Editing an antibody Fv against a Clostridium PAS fold protein

The target is a PAS fold protein from Clostridium, possibly a single domain of it: MSNITALRGIKELPFIVANDDVIVEVSQQFLDMTEFTVEDFKNKNIVELFRVLRVGPGVSYENIDDTTDYFLFTKSFEVKFVNIKVTGDIQEKVYVF

The starting Fv, numbered sequentially along each chain, is: VH: EVQLVESGGGLIQPGGSLRLSCAASGLTLSDYDMHWVRQAPGKGLEWVSVLFYSGNTGYADSVKGRFTISRNNSKNTLYLQMNSLRAEDTAIYYCARALNYPIDSWGQGTLVTVSS VL: DIQMTQSPSSVSASVGDRVTITCRASQGIYTILAWYQQKPGKAPQLLIYAASYLESGVPPRFSGSGSGTDFTLTITSLQPEDFASYYCQQNFSILQLTFGGGTKVEIK

Predicted complex (target, then binder):
């Protein structure tokens, strides 16, 4: 059972999953929050996701700090504040927003 | 070392057109959001335009419809096409870059003077 | 668009003084605000982003605070190289950025 499934229903969280920094899964809640489509993210590098959402302040995706309030911009340029939690390893890394 | 070098400024009559260039070195321009910011002599900074790395654009209301931001990736150069120039467009025009946020590098500017 | 009202417009100060500059947004912008320094005849340089994060290489005598509509830049011990103009800038509206009117810090 993956960490996502063990924590709570995977459908209820805005998350993404990356293998070797390549996005392989994007939750519907994440797509709804950001107003993008799965085609905008799937099979792309995690760096491109952070660029598309314009994540700040001055974020390096390799050093996400779960004590920082990050901001991102939706497709319609609405700002959202999130606390990003990262679990797993490079083979399967989960980003919960 | 990142360098942004503006050119194309000069004296132009009201109603005229001018194209500014910003040659970039030490960075691939298309990886960044690129901005134009202007400063009238003795005045404060005024944001003019942005070209997102993705191709989306934004313009200040004072220039919307008259100015067009663009880039040529093969020349690694940003442009500002300025049409229907007015006296209030007189300023030093700075080219600036941002990864996402904030603007963190600036050129030294090029002077545009709009006067009859 | 979002108006940024900066005060004071100028301040005369001596080396060693504490200087406080304020910036007020016409609507809430959370912490999506930057501060720039501009020395005479030079391009602006980034000091602070996201209201309170110092850009690399900025001396620790500079600090920023605030959220929502009210923001402050503080220089705790003014140095000769700090005599310059200072601008706030909101980045909350990313297609319509706006600067404050500027604050000129002059030697007394």
């Amino acid at each position: 059972m993956s960490n996502i499934t063990a924590l709570r229903g995977i459908k209820e969280l805005p998350f993404i999953v990356a293998n070797d920094d390549v996005i392989v899964e994007v939750s519907q809640q994440f797509l709804d929050m950001t107003e993008f489509t799965v085609e905008d993210f799937k099979n792309k590098n995690i760096v491109e996701l952070f660029r598309v959402l314009r994540v700040g302040p001055g974020v390096s995706y390799e050093n996400i700090d779960d004590t920082t309030d990050y901001f991102l911009f939706t497709k319609s340029f609405e700002v959202k504040f999130v606390n990003i939690k990262v679990t797993g390893d490079i083979q399967e890394k989960v980003y919960v927003f | 070392e990142v360098q942004l070098v503006e050119s194309g400024g000069g004296l132009i009559q009201p109603g005229g057109s001018l194209r500014l260039s910003c040659a970039a070195s030490g960075l691939t321009l298309s990886d960044y959001d690129m901005h134009w910011v202007r400063q009238a002599p003795g005045k404060g900074l005024e944001w003019v335009s942005v070209l997102f790395y993705s191709g989306n654009t934004g313009y200040a209301d004072s220039v919307k419809g008259r100015f067009t931001i663009s880039r040529n990736n093969s020349k690694n150069t940003l442009y500002l096409q300025m049409n229907s120039l007015r006296a209030e467009d007189t300023a030093i025009y700075y080219c600036a870059r941002a990864l996402n946020y904030p603007i963190d590098s600036w050129g030294q500017g090029t002077l545009v003077t709009v006067s009859s | 668009d979002i108006q940024m009202t900066q005060s004071p417009s100028s301040v005369s100060a001596s080396v060693g003084d504490r200087v406080t500059i304020t910036c007020r947004a016409s609507q809430g912008i959370y912490t999506i605000l930057a501060w720039y320094q501009q020395k005479p005849g030079k391009a602006p340089q980034l000091l602070i982003y996201a209201a309170s994060y110092l850009e690399s290489g900025v001396p620790p005598r500079f600090s920023g605070s605030g959220s929502g509509t009210d923001f402050t830049l503080t220089i705790t011990s003014l140095q000769p190289e700090d005599f310059a103009s200072y601008y706030c800038q909101q980045n909350f509206s990313i297609l319509q950025l706006t600067f404050g009117g500027g604050t000129k810090v002059e030697i007394k």

All structures and effects on binding below come from computation, and none from experiment.

The first mutant combines heavy L99V/N100S with light I32K. Originally, heavy Leu99 and Asn100 hydrogen-bond to target Arg51, Asn100 also bonds to the target Phe50 backbone, and light Ile32 rests against target Phe71 and Val79. The mutant ranks far worse, so the starting Fv remains the working design. No reliable binding geometry emerges, though lost hydrogen bonds and a charge beside hydrophobic residues are plausible causes.

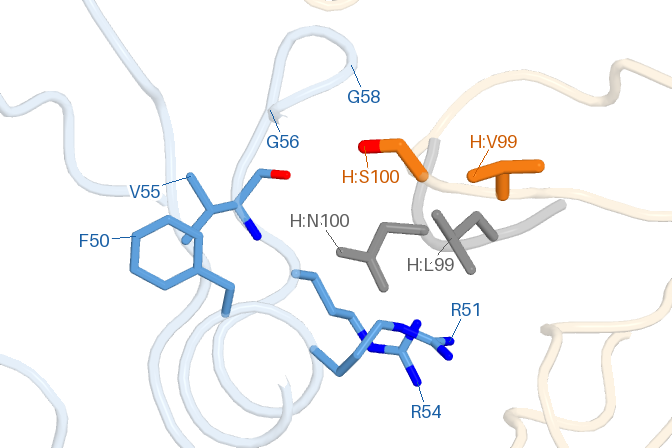
Heavy L99V/N100S overlaid on the earlier pose near target Phe50 and Arg51, with old side chains gray, new ones orange and target residues blue. Here and below, any dashes link polar atoms that lie close in one sampled model; some don't hold up in repeat predictions, and the text doesn't count them.

Next is heavy N56R/N100R/Y101T. Heavy Asn56 in CDR-H2 has no steady partner, while in CDR-H3 Asn100 meets target Phe50, Arg51 and Arg54, and Tyr101 meets target Phe71. This mutant outperforms the start in silico and becomes the working design. Heavy Arg56 reaches target Phe77, and heavy Arg100 hydrogen-bonds to the backbone of target Val55 and Val59. Heavy Thr101 only grazes the surface, and heavy Leu99 loses its bond to target Arg51. The arginines' reach may outweigh those losses, but no edit is isolated.

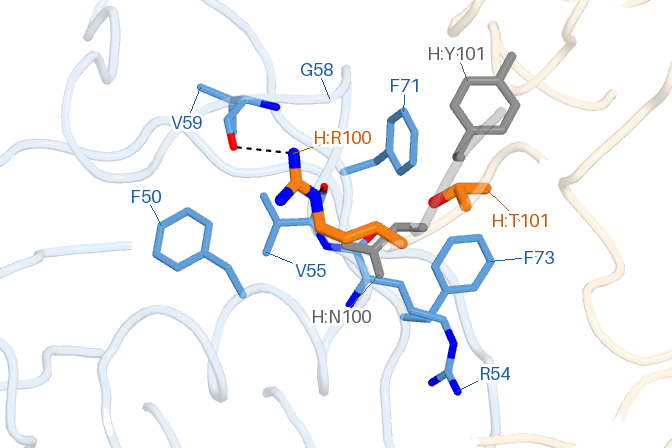
Heavy N100R/Y101T beside target Val55, Val59, Phe71 and Phe73.

Heavy D33R/L99P comes with light L95F. Heavy Asp33 in CDR-H1 forms a salt bridge with target Arg54, heavy Leu99 brushes target Arg51, and light Leu95 contacts target Phe77. Predicted binding is much weaker, and the complex cannot be modelled with confidence. Reversing the charge opposite target Arg54 probably creates repulsion, and proline may distort CDR-H3.

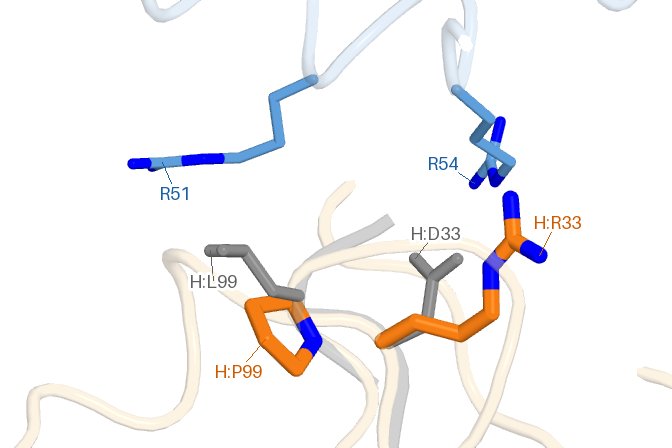
Heavy D33R/L99P overlaid on the earlier pose near target Arg51 and Arg54.

Heavy Y53R/R56D with light Y49F changes three contacts: heavy Tyr53 with target Val52 and Arg54, heavy Arg56 with target Phe77, and light framework Tyr49 with target Pro57 and Gly58. The result is far inferior by the score. Both new heavy residues largely disengage, light Phe49 meets target Pro57 and Phe71, and the unedited heavy Arg100 loses part of its hold on the target loop. The disturbance seems to spread beyond the edited sites.

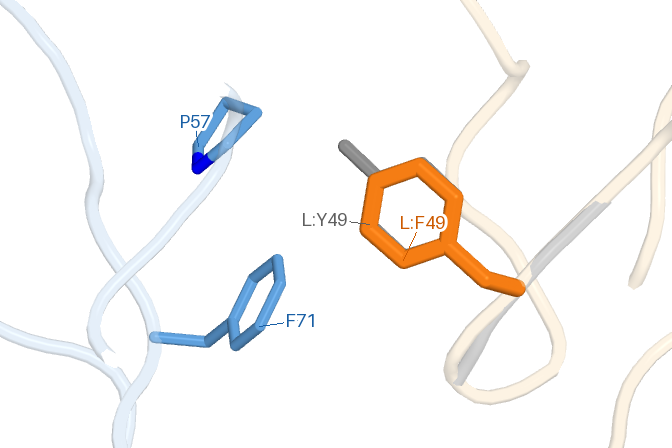
Light Y49F near target Pro57 and Phe71, with the old binder overlaid on the new pose.

In light I32F/Y53D/I94L, Ile32 starts against target Phe71, Phe73 and Val79, Tyr53 against target Pro57, and Ile94 against target Phe73 and Phe77. The set is predicted to be strongly deleterious. Light Phe32 and Leu94 keep those partners, but light Asp53 leaves the proline and heavy Arg100 loses some packing. A small carboxylate is probably a poor substitute for an aromatic ring against proline.

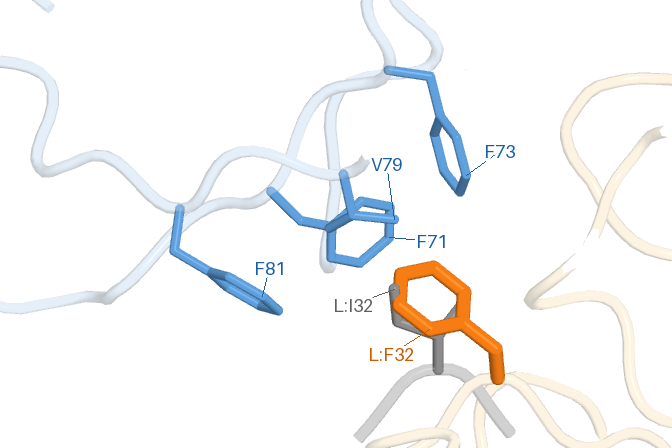
Light I32F among target Phe71, Phe73, Val79 and Phe81.

Heavy R100S with light I94V/L95T replaces the arginine lying along the target loop, plus two CDR-L3 residues touching target Phe77. It underperforms badly in silico. Light Val94 retains its neighbours, but heavy Ser100 and light Thr95 scarcely reach the target. The shorter side chains appear to surrender hydrogen bonds and packing with nothing in return.

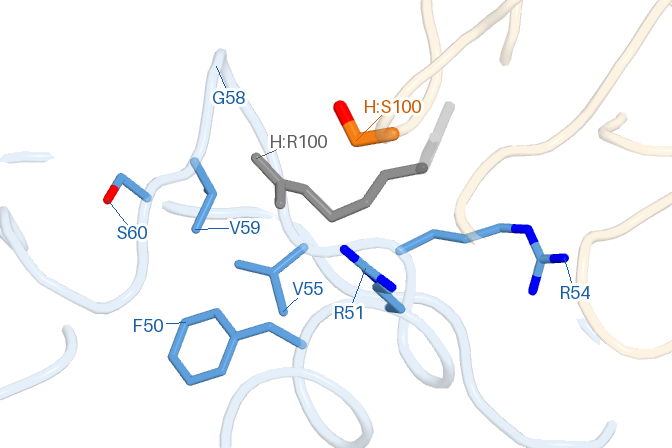
Heavy R100S near target Arg54, Val55 and Val59.

Another mutant pairs heavy F52D with light N91S/I94P. Heavy Phe52 lies against target Arg54 and Phe77, light Asn91 skims target Phe73, and light Ile94 touches both target rings. Predicted binding is stronger, and all three edits carry forward. Heavy Asp52 now forms a salt bridge with target Arg54, which light Pro94 also contacts while keeping both rings. Heavy Tyr53 gains a hydrogen bond to the target Val52 backbone. A second acid at target Arg54 plausibly helps, even though the like-charged heavy Arg56 now sits close by.

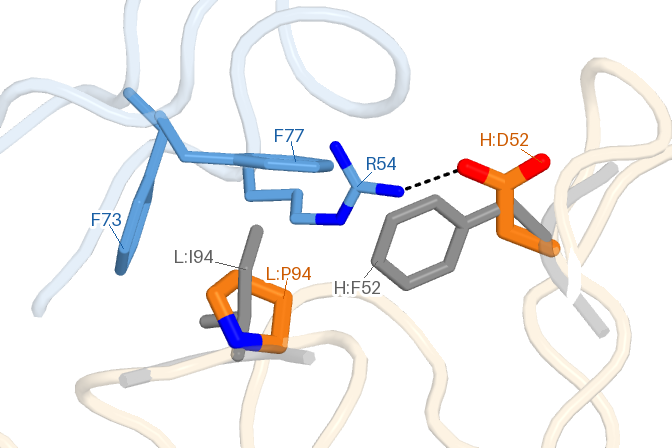
Heavy F52D and light I94P around target Arg54, Phe73 and Phe77.

Heavy R100F is then tried with light I32K/Y49T. Heavy Arg100 now bonds to the backbone of target Val55 and Gly58, light Ile32 sits on the hydrophobic patch around target Phe71, and light Tyr49 covers target Pro57 and Gly58. This ranks far worse, with no dependable placement of the Fv. Phenylalanine's side chain cannot donate those bonds, and lysine likely suits the patch poorly.

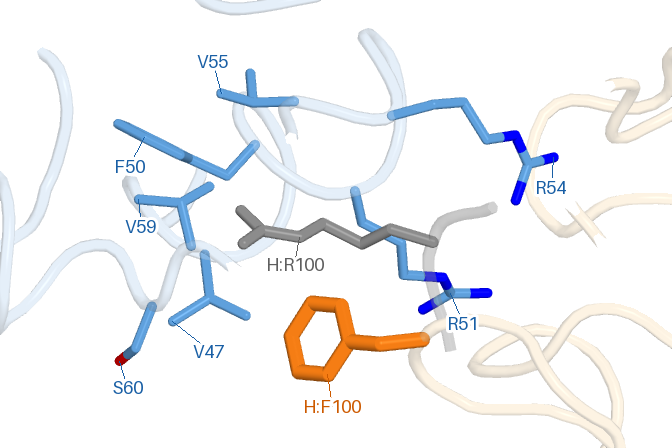
Heavy R100F near target Phe50, Arg51, Val55 and Val59.

Heavy D52E with light S91K/L95Y alters heavy Asp52's salt bridge to target Arg54, light Ser91's faint contact with target Phe73, and light Leu95's contact with target Phe77. By the score it is greatly inferior. The model is too uncertain to supply new contacts, but all three side chains grow, so crowding is a reasonable guess.

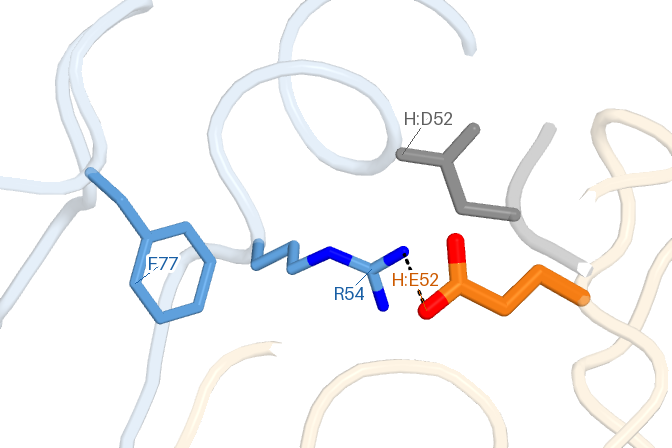
Heavy D52E beside target Arg54 and Phe77.

Heavy Y32E accompanies light T31S/P94A. Heavy Tyr32 leans on target Arg51, light Thr31 grazes target Phe71 and Phe81, and light Pro94 meets target Arg54, Phe73 and Phe77. Predicted binding is far weaker. Heavy Glu32 does form a salt bridge with target Arg51, but heavy Asp31 loses its backbone bond and packing there. Light Ser31 disengages and light Ala94 keeps only target Phe77. The new charge pair apparently cannot repay the lost fit.

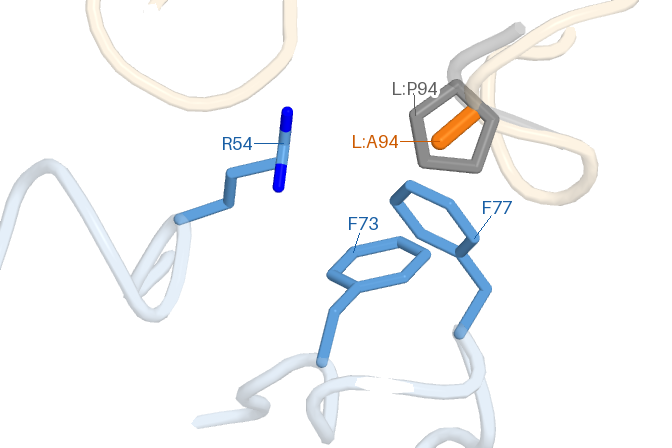
Light P94A near target Arg54, Phe73 and Phe77.

Consider heavy D31Q/R100L with light A50Y. Heavy Asp31 holds target Arg51 through a salt bridge and a backbone bond, heavy Arg100 bonds to the target loop, and light Ala50 touches target Pro57. The mutant underperforms by a wide margin in silico. Light Tyr50 spreads over target Gly56, Pro57, Gly58 and Phe71, but light Tyr49 loses the proline. Heavy Gln31 hardly engages, and heavy Leu100 meets target Arg51 and Val59 without hydrogen bonding. Lost polar contacts may outweigh the added surface.

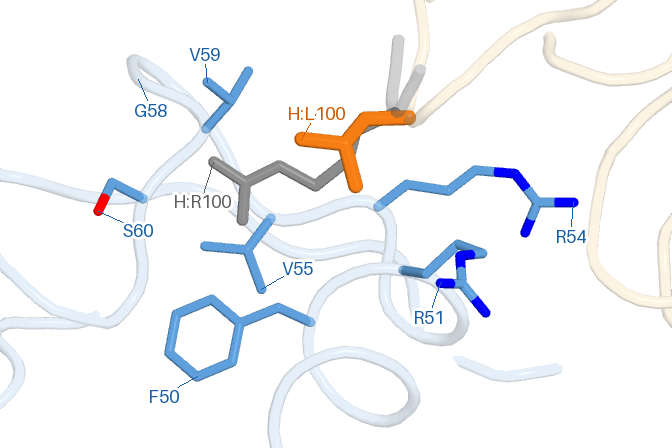
Heavy R100L near target Arg51, Val55 and Val59.

Heavy R56N/R100N/T101Y restores three starting residues. Heavy Arg56 currently contacts target Phe77 and the Lys75 backbone, heavy Arg100 spans the target loop, and heavy Thr101 meets target Arg54 and Phe73. The reversion is predicted to be highly deleterious. Heavy Asn56 nearly loses contact, heavy Asn100 keeps only target Arg54 and Val55, and heavy Tyr101 returns to target Phe71. This supports the earlier trio as a group, without separating its members.

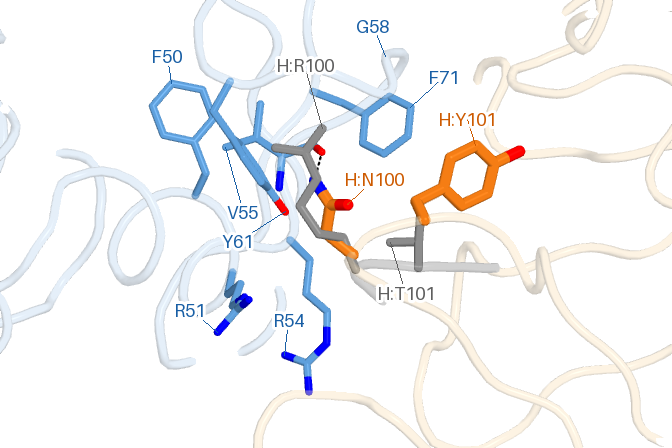
Heavy R100N/T101Y near target Arg54, Val55 and Phe71.

Heavy Y53I/R100Y plus light I32Q replaces heavy Tyr53, bonded to the target Val52 backbone, along with heavy Arg100 on the target loop and light Ile32 on the hydrophobic patch. It ranks much worse, and its docking is unresolved. Lost backbone bonds and a polar amide among target phenylalanines could each contribute.

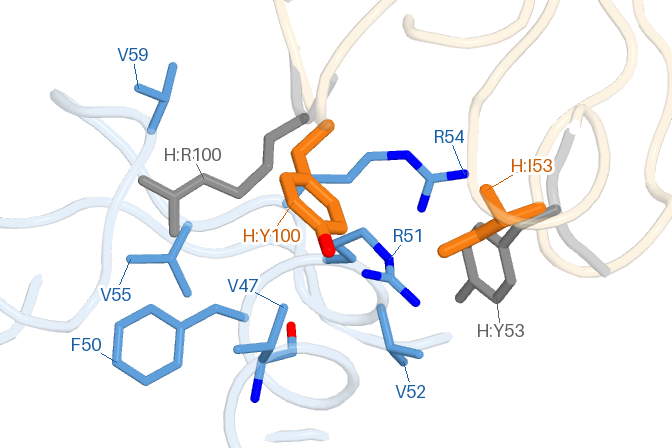
Heavy Y53I/R100Y overlaid on the earlier pose near target Val52, Arg54 and Val55.

Light Y30F/I32F/P94K runs across that patch, where light Tyr30 touches target Val79 and Phe81, light Ile32 touches target Phe71, Phe73 and Val79, and light Pro94 touches target Arg54, Phe73 and Phe77. Predicted binding is sharply weaker. There is no trustworthy structure to explain it, though lysine near target Arg54 is a suspect, as is extra bulk at light position 32.

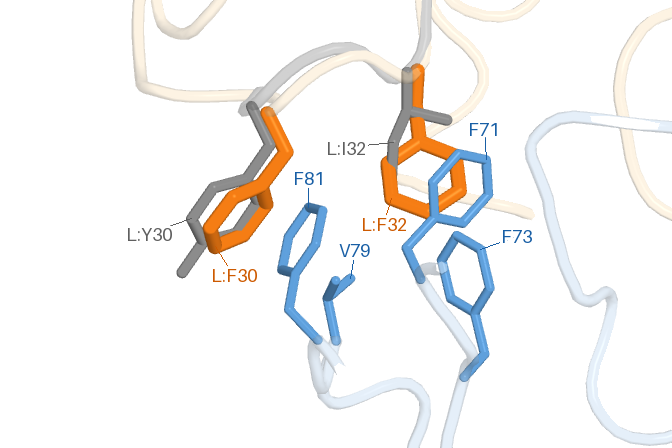
Light Y30F/I32F overlaid on the earlier pose near target Phe71, Val79 and Phe81.

Heavy R100G/T101L comes with light Y49G. Beforehand, heavy Arg100 bonds to the target loop, heavy Thr101 contacts target Arg54 and Phe73, and light Tyr49 covers target Pro57 and Gly58. The combination is predicted to be roughly neutral, and the working design stays. Both glycines make little or no contact, but heavy Leu101 reaches target Arg54, Phe71 and Phe73, and light Ala50 also gains target Phe71. Hydrophobic packing, perhaps helped by glycine's flexibility, may compensate, so heavy Arg100 is replaceable in some settings.

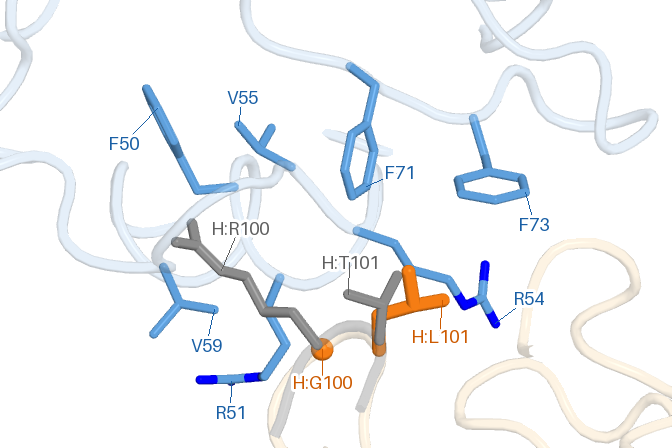
Heavy R100G/T101L near target Arg54, Phe71 and Phe73.

In heavy R100K with light S91M/P94F, the outgoing arginine spans the target loop, the serine skims target Phe73, and the proline meets target Arg54, Phe73 and Phe77. The mutant is markedly inferior by the score. The new light residues keep the same partners, but heavy Lys100 retains only target Arg54 and Val55, and CDR-H1 loosens around target Arg51. Positive charge alone seems not to reproduce arginine's contacts, and the larger light residues may shift the fit.

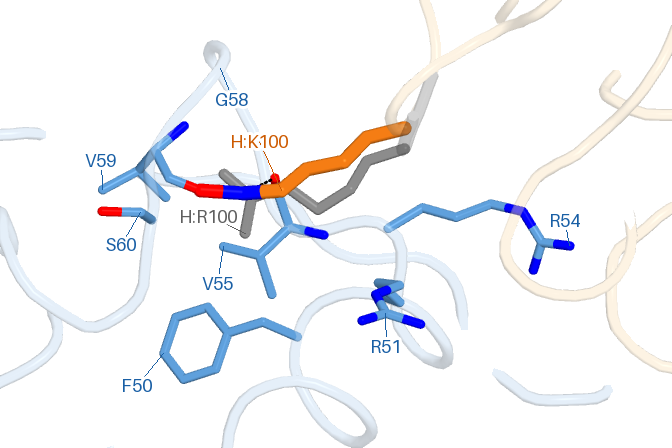
Heavy R100K near target Arg54, Val55 and Gly58.

Heavy L99I joins light I32L/Y53K. Heavy Leu99 touches target Val59, light Ile32 the hydrophobic patch, and light Tyr53 target Pro57. This one underperforms severely in silico. Both light replacements keep their partners, while heavy Ile99 and Arg100 lose packing against target Val59, the latter also losing target Phe50. Altered branching may nudge CDR-H3, but the contacts do not fully explain so large a drop.

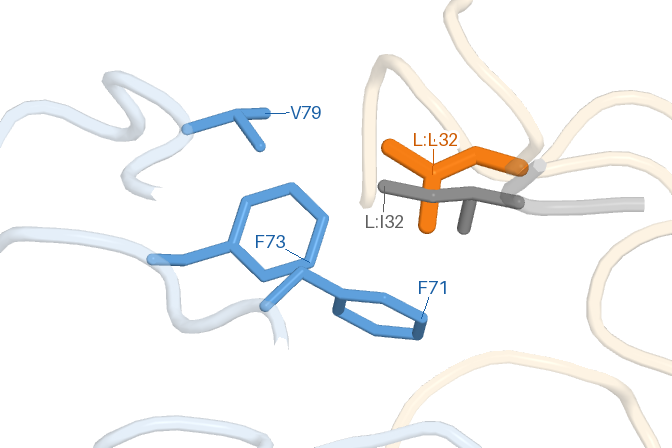
Light I32L among target Phe71, Phe73 and Val79.

Heavy D31I/L99N/P102I changes Asp31, paired with target Arg51, Leu99, against target Val59, and Pro102, which has no steady contact. It ranks better and becomes the working design. Heavy Ile31 gives up the salt bridge but keeps the backbone bond and packing, heavy Asn99 still meets target Val59, and heavy Ile102 reaches target Gly58. Fuller coverage of the target loop may explain the gain, though the three edits are not separated.

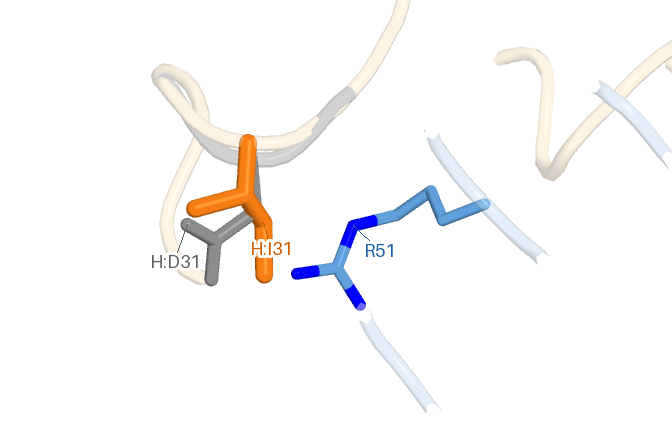
Heavy D31I beside target Arg51.

The best design overall carries heavy D31I/F52D/N56R/L99N/N100R/Y101T/P102I and light N91S/I94P. It ranks far better than the start and has a confidently predicted interface: VH: EVQLVESGGGLIQPGGSLRLSCAASGLTLSIYDMHWVRQAPGKGLEWVSVLDYSGRTGYADSVKGRFTISRNNSKNTLYLQMNSLRAEDTAIYYCARANRTIIDSWGQGTLVTVSS VL: DIQMTQSPSSVSASVGDRVTITCRASQGIYTILAWYQQKPGKAPQLLIYAASYLESGVPPRFSGSGSGTDFTLTITSLQPEDFASYYCQQSFSPLQLTFGGGTKVEIK

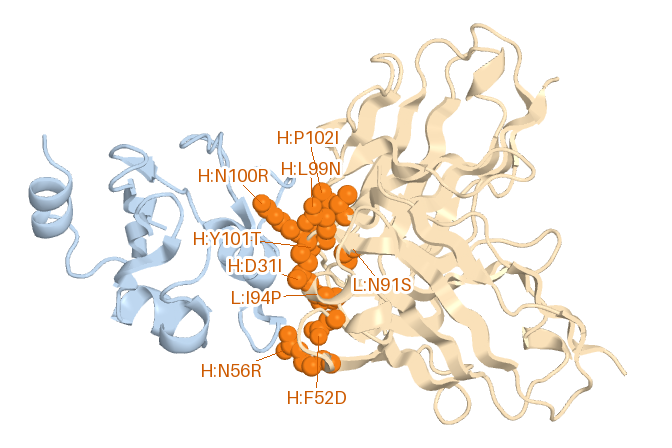
The final complex, with the target pale blue, the binder pale orange and side chains that differ from the start as orange spheres.

The predictions favor acids facing target Arg54, supplied by heavy Asp33 and Asp52. At target Arg51, packing from heavy Ile31 and Tyr32 and a backbone bond suffice without a salt bridge, while heavy Tyr53 bonds to neighbouring target Val52. The target loop from Val55 to Ser60 suits a long hydrogen-bond donor, heavy Arg100, flanked by heavy Asn99 and Ile102. Glycine at heavy 100 holds level only in the combination with heavy Leu101 and light Gly49, the one setting where it is tried.

The target's strand face of Phe71, Phe73, Phe77, Val79 and Phe81 favors closely fitted hydrophobic or aromatic partners: light Tyr30, Ile32, Phe92, Pro94 and Leu95, supported by heavy Arg56 and Thr101. Target Pro57 is covered by light Tyr49 and Tyr53. The predictions disfavor combinations that put positive charge at heavy 33 or light 94, make light 32 polar, add bulk in CDR-L3, or trim contacts without compensation. Since every mutant changes three residues, these preferences are inferred from combinations.